Designing a minibinder against a DUF1330 domain-containing protein from Dietzia

Target sequence, possibly a single domain of the protein: MTVRLCVLLWPYPGREGALLRYENRVLPLIAEHGGTVCSRDQVLRESDADPSEVQRIDFPDARALDAFMSDPRRIRLEHEREASIARTDVLRLA

Starting binder: LRLVRRFPRDDSVTYIFDEVAEADGTIVGTATLRLNRRTGRAAGEVVTELGRRQTIRMPYDPDDEEAALRHFEILARGW

Computed backbone of the complex, before any changes:
């Protein structure tokens, strides 16, 4: 069953560039696991209450998503993620 | 995630987890998952010691609680 996700990302203040660099490194791995980055949109933020980035991501099934999440290349970037992204909302879409 | 406790209620179940670092398994925070049996909706949250927050919203099958746990474990990993 296809896993359809909407992901909203908030950087820590002053870490907008770090969020972009992290996502630039991790998102390409999605295709290697059969997933698709359907869209990746920068938000015209009015305040820190707004996310900076919205992503639409599909995986063919939960196994492909799990494989991406378990990729050592993604896991090695954990410190960069933790230093740049203050908040993430993950919505599973119908 | 490592399960700490399950709190069943009439219309809901709440799970509490330790959040563990993916690199070495050290405890870095707390996660919760609430399953609303009435609505078929699941709501999760991860909060780390450094203040990072991740929320998850997903449907779940009230007759298959274990599938909800498996999906939450996957979706709760960092983006």
């Amino acid at each position: 069953m296809t896993v359809r996700l909407c992901v909203l990302l908030w950087p820590y203040p002053g870490r907008e560039g770090a969020l972009l660099r992290y996502e630039n490194r991790v998102l390409p791995l999605i295709a290697e696991h059969g997933g698709t980055v359907c869209s990746r949109d920068q938000v015209l933020r009015e305040s820190d209450a707004d996310p900076s980035e919205v992503q639409r991501i599909d995986f063919p099934d939960a196994r492909a998503l799990d494989a991406f999440m378990s990729d050592p290349r993604r896991i090695r970037l954990e410190h960069e993620r933790e230093a740049s992204i203050a908040r993430t909302d993950v919505l599973r879409l119908a | 995630l490592r399960l700490v406790r399950r709190f069943p209620r009439d219309d809901s179940v709440t799970y509490i987890f330790d959040e563990v670092a993916e690199a070495d398994g050290t405890i870095v925070g707390t996660a919760t998952l609430r399953l609303n049996r009435r609505t078929g909706r699941a709501a999760g949250e991860v909060v780390t010691e450094l203040g990072r927050r991740q929320t998850i919203r997903m449907p779940y099958d009230p007759d298959d609680e274990e599938a909800a746990l498996r999906h939450f474990e996957i979706l709760a990993r960092g983006w």

All structures and outcomes described here are computed predictions, and none has been measured in an experiment.

What does R77P do? The binder's loop residue R77 forms a salt bridge with target D66, hydrogen-bonds to target S70 and the M69 backbone, and rests against M69, near the target's like-charged R74.

Prediction: The mutant comes out behind the starting design. Proline still meets M69 and makes a backbone hydrogen bond to target R81, but arginine's polar contacts vanish, which probably explains the loss.

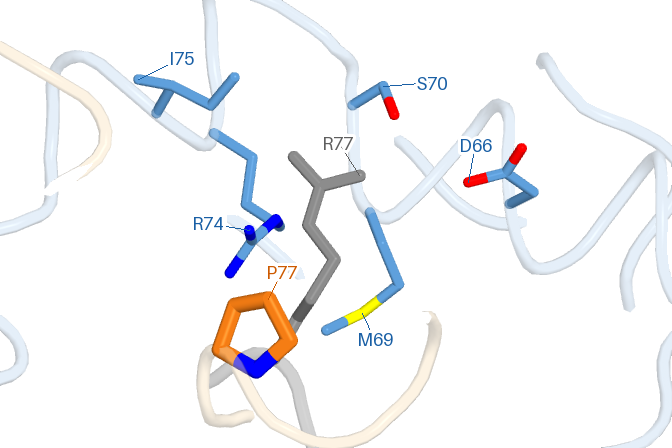
R77P beside target D66, M69, S70, R74 and I75, with the old side chain gray, the new one orange and target residues blue. Here and below, any dashes link polar atoms that lie close in one sampled model; the description keeps to bonds found in a majority of the models.

How does R52L fare? R52, on the binder's fifth strand, lies against target E82 and forms a salt bridge with it, close to target R81.

Prediction: The modelled interface deteriorates sharply. Leucine contacts target R87 instead, and binder R53 loses its backbone hydrogen bond to target A86. Removing the charge pair may loosen this end of the strand pairing between the proteins.

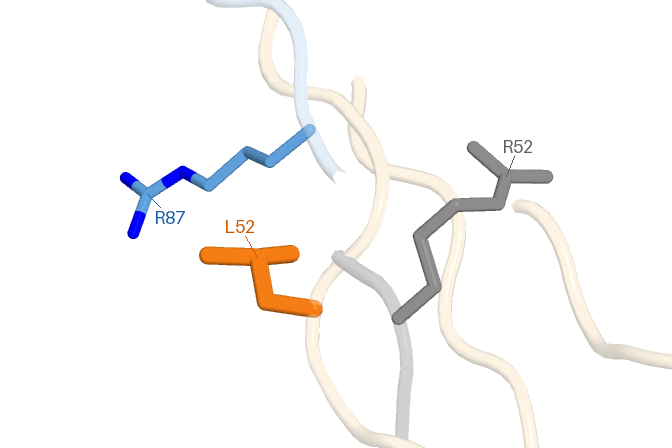
R52L and target R87, with the old binder overlaid on the new pose.

What follows from Q54W? On the same strand, Q54 sits against target T88 and V90.

Prediction: This mutant falls behind. Tryptophan keeps the T88 contact but not the one with V90, and contacts shift elsewhere. The large ring may fit poorly beside the paired strands.

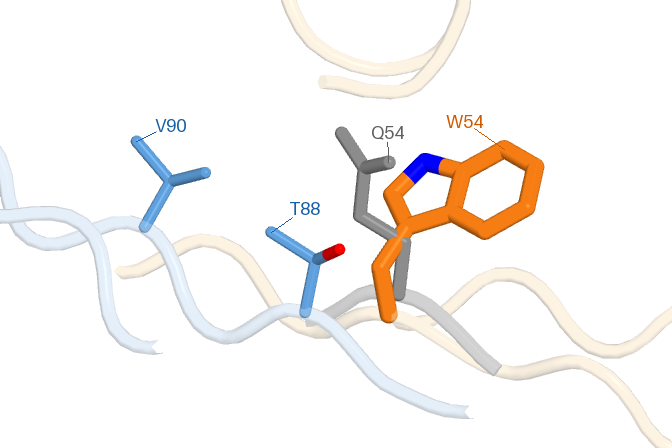
Q54W with target T88 and V90.

What about R77F, which puts an aromatic ring in place of the arginine that engages target D66, M69 and S70?

Prediction: The modelled interface deteriorates. Phenylalanine retains only the M69 contact. As with proline, nonpolar contact seems a poor exchange for the salt bridge and hydrogen bonds.

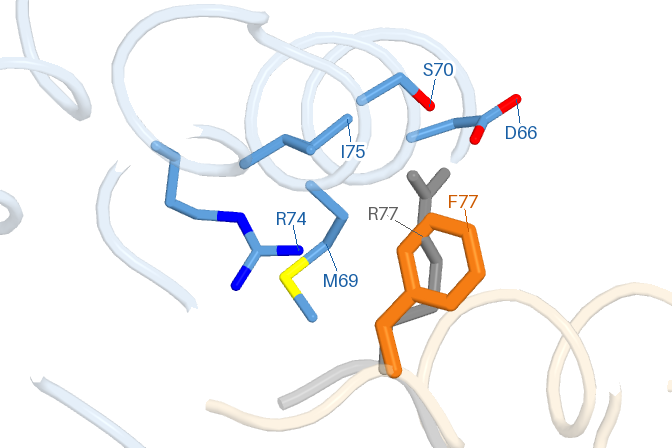
R77F with target D66, M69, S70, R74 and I75.

How does I56H compare? I56, on the binder's fifth strand, only grazes target V90.

Prediction: It comes out far behind. Histidine settles against V90, while binder Q54 loses its contact there. A polar ring may suit this valine's surroundings badly, and isoleucine's preference for strands could matter too.

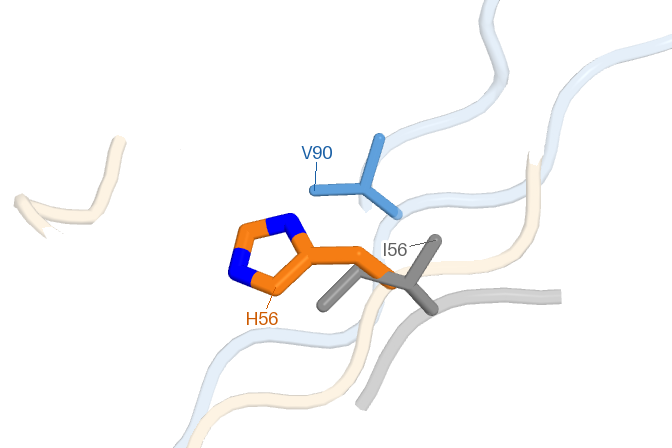
I56H next to target V90.

What happens with R52A/L75F? R52 pairs with target E82, while L75, on the binder's helix, touches target L5.

Prediction: There is a large deterioration in the modelled interface. Alanine loses the salt bridge and merely brushes target Y12, I85 and A86, while phenylalanine meets target L65 instead of L5. The R52L result makes the missing arginine a likely cause, though neither substitution is tested alone.

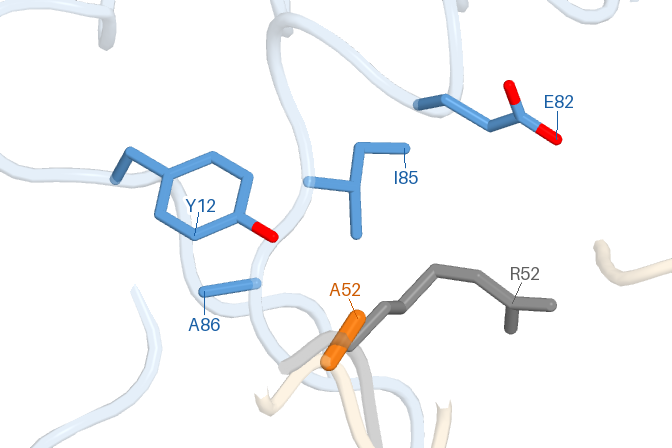
R52A with target Y12, E82, I85 and A86.

Where does E73H land? E73 lies on the binder's helix and has no lasting contact with the target.

Prediction: It is about level, so the starting design remains the current lead. Histidine makes no steady contact either. Binder E22 loses its contacts with target R74 and I75, as in several earlier mutants, which suggests that this loss alone does not explain their setbacks.

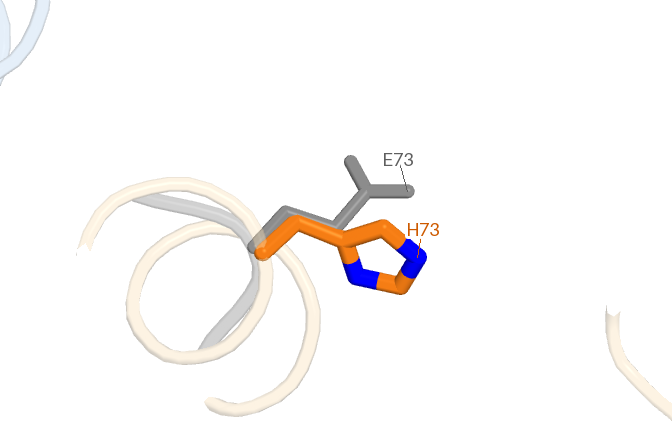
E73H, with no target residue near enough to show.

What is the effect of A23S? A23 sits in a binder loop, where its backbone hydrogen-bonds to E78 on a target helix.

Prediction: The modelled interface improves, and this mutant becomes the current lead. Serine keeps the backbone bond and adds a side-chain hydrogen bond to E78. A small hydroxyl donor suits a carboxylate, which likely accounts for the gain.

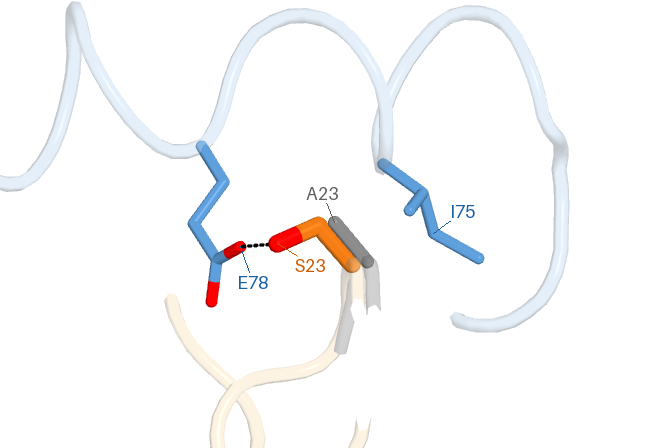
A23S with target I75 and E78.

How does S23A/Q54N fare? Binder S23 hydrogen-bonds to target E78, and binder Q54 leans on target T88.

Prediction: The pair comes out far behind the current lead. Asparagine gains hydrogen bonds to T88, but alanine scarcely reaches E78, and binder E22 loses its backbone bond to that residue. A looser loop probably contributes, although the shorter side chain at 54 may share the blame.

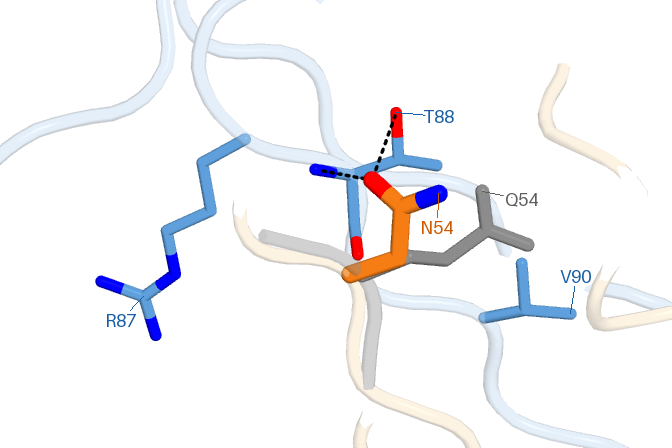
Q54N with target R87, T88 and V90.

What does A21R/R77M do? Both are binder loop positions: A21 lightly brushes target E78, while R77 engages target D66, M69 and S70.

Prediction: The modelled interface deteriorates. R21 finds no stable partner, and M77 keeps only the M69 contact. Losing arginine's polar bonds at 77 is a plausible cause, in line with R77P and R77F, but A21R's share is unknown.

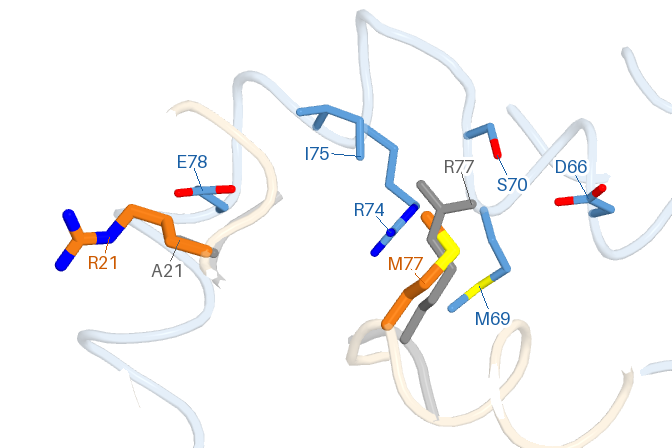
A21R/R77M with target D66, M69, S70, R74, I75 and E78.

What results from R52I, which places a branched, strand-favoring residue where arginine pairs with target E82?

Prediction: The mutant ends up far behind. Isoleucine only skims target R87, and binder E22 loses contacts with target R74, I75 and E78. Like the leucine and alanine mutants, it lacks the E82 salt bridge, pointing to a need for arginine's charge and reach.

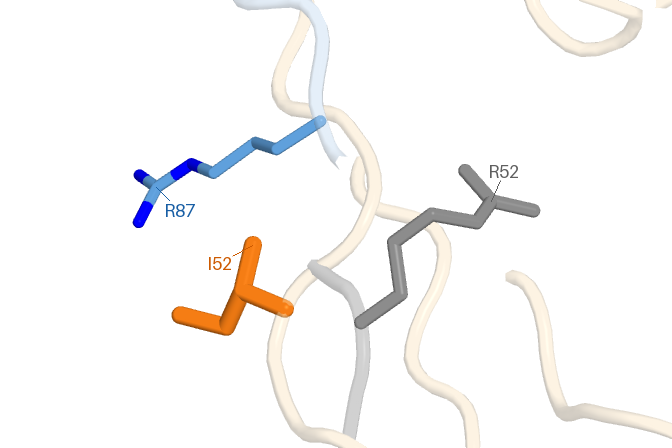
R52I and target R87, with the old binder overlaid on the new pose.

How does L75Y compare? In the current lead, this helix leucine nestles against target L5 and L65.

Prediction: It comes out behind. Tyrosine touches target V3, L65 and R92 and hydrogen-bonds to R92, but gives up L5, as phenylalanine does. Leucine's fit in this hydrophobic patch seems to matter more than a longer reach.

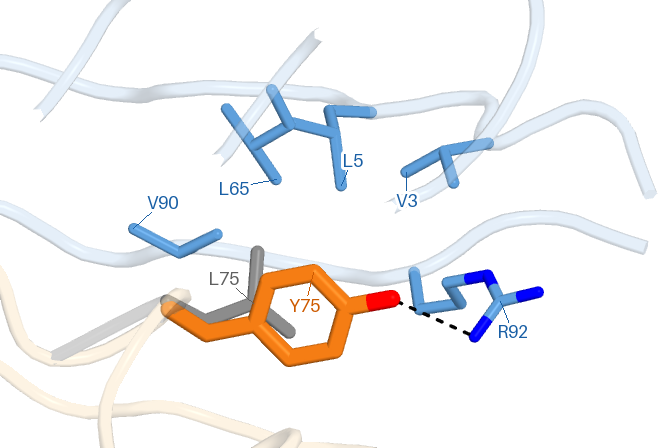
L75Y with target V3, L5, L65, V90 and R92.

And L75P, which swaps the same leucine, lying against target L5 and L65, for proline?

Prediction: The modelled interface deteriorates greatly. Proline leaves both leucines and makes only glancing contact with target M69 and V90. It probably underfills the patch and, lacking a backbone NH, may also distort the helix.

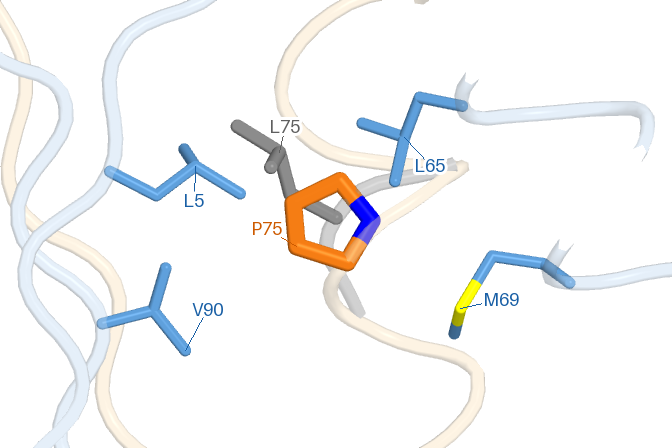
L75P with target L5, L65, M69 and V90.

What follows from V4L? V4, on the binder's first strand, has no persistent contact with the target.

Prediction: The mutant comes out ahead and becomes the current lead, with A23S retained. Leucine has no steady target contact either, though binder Q54 regains target V90. The contacts do not clearly explain the gain, which may arise within the binder's own fold.

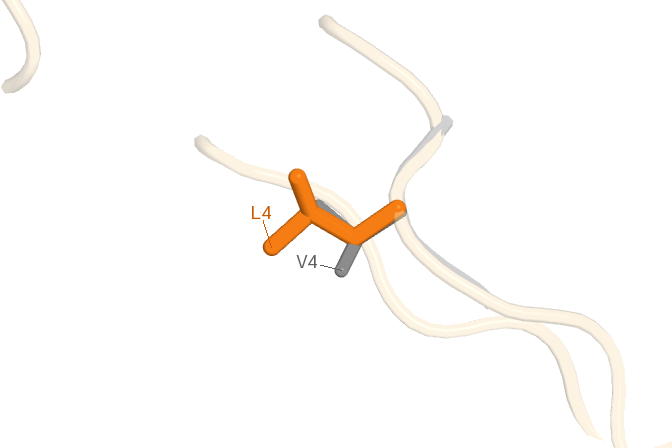
V4L, with no target residue near enough to show.

What happens with L1M/H71I? L1, at the binder's N-terminus, has no regular target partner, and H71 on its helix just grazes target A62 and R92.

Prediction: The modelled interface improves, and both substitutions join the current lead. Methionine makes no steady contact, while isoleucine lightly touches target A62, L65 and R92. A nonpolar side chain may suit the surroundings of L65, but the contacts offer little explanation, and neither substitution can be credited alone.

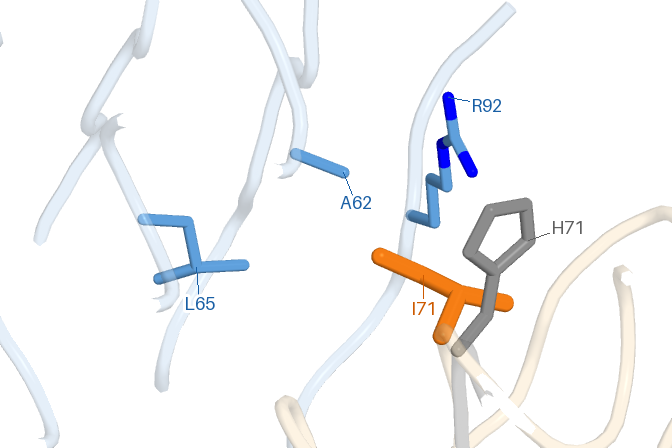
H71I with target A62, L65 and R92.

Where does A21S/S23A land? In this binder loop, A21 hardly reaches target E78, whereas S23 bonds to it through both backbone and side chain.

Prediction: The modelled interface is essentially unchanged in quality, and the current lead stays. S21 now hydrogen-bonds to E78, while A23 keeps only the backbone bond. The new hydroxyl appears to make up for the one removed.

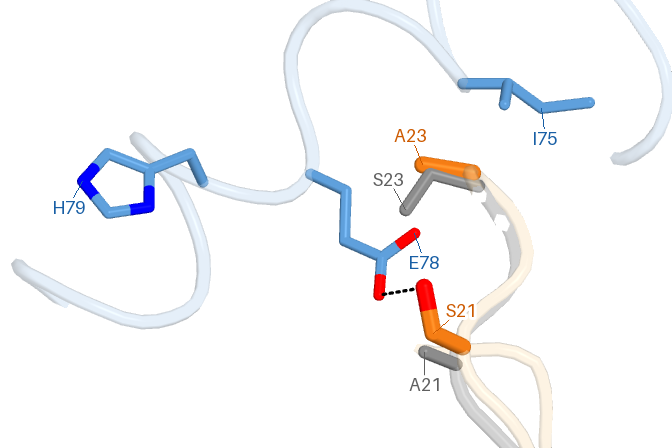
A21S/S23A with target I75, E78 and H79.

The best design overall carries L1M/V4L/A23S/H71I and comes out far ahead of the start in the prediction, with a confidently modelled interface.

Final binder: MRLLRRFPRDDSVTYIFDEVAESDGTIVGTATLRLNRRTGRAAGEVVTELGRRQTIRMPYDPDDEEAALRIFEILARGW

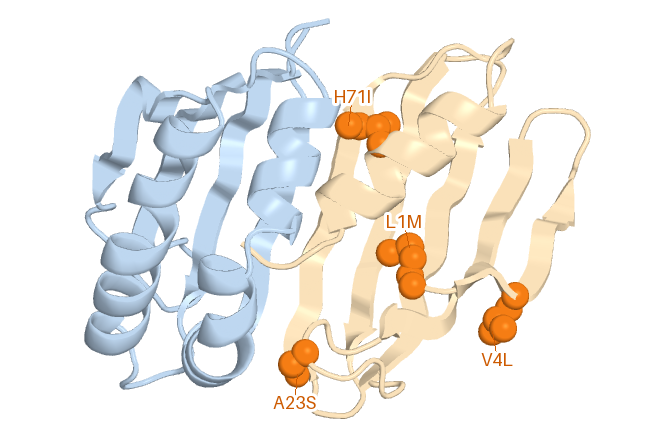
The final complex, with the target pale blue, the binder pale orange and side chains that differ from the start as orange spheres.

The predictions favor a binder whose R53, T55 and R57 pair through their backbones with the target strand from A86 to R92. Alongside it, binder I74, L75 and W79 cover a hydrophobic surface that includes target L5, V7, I57, L65 and M69. Long, positive side chains are preferred at binder 52 and 77, where arginines meet target E82 and D66, while binder E22 offers a negative charge to target R74 and R81. A serine at binder 23, or apparently 21, supplies a hydrogen bond to target E78. Binder L4 and the M1/I71 combination are also favored, for less clear reasons.

The predictions argue against nonpolar replacements for binder R52 or R77, aromatic rings or proline in place of L75, tryptophan at 54 and histidine at 56, even where these make new contacts with the target.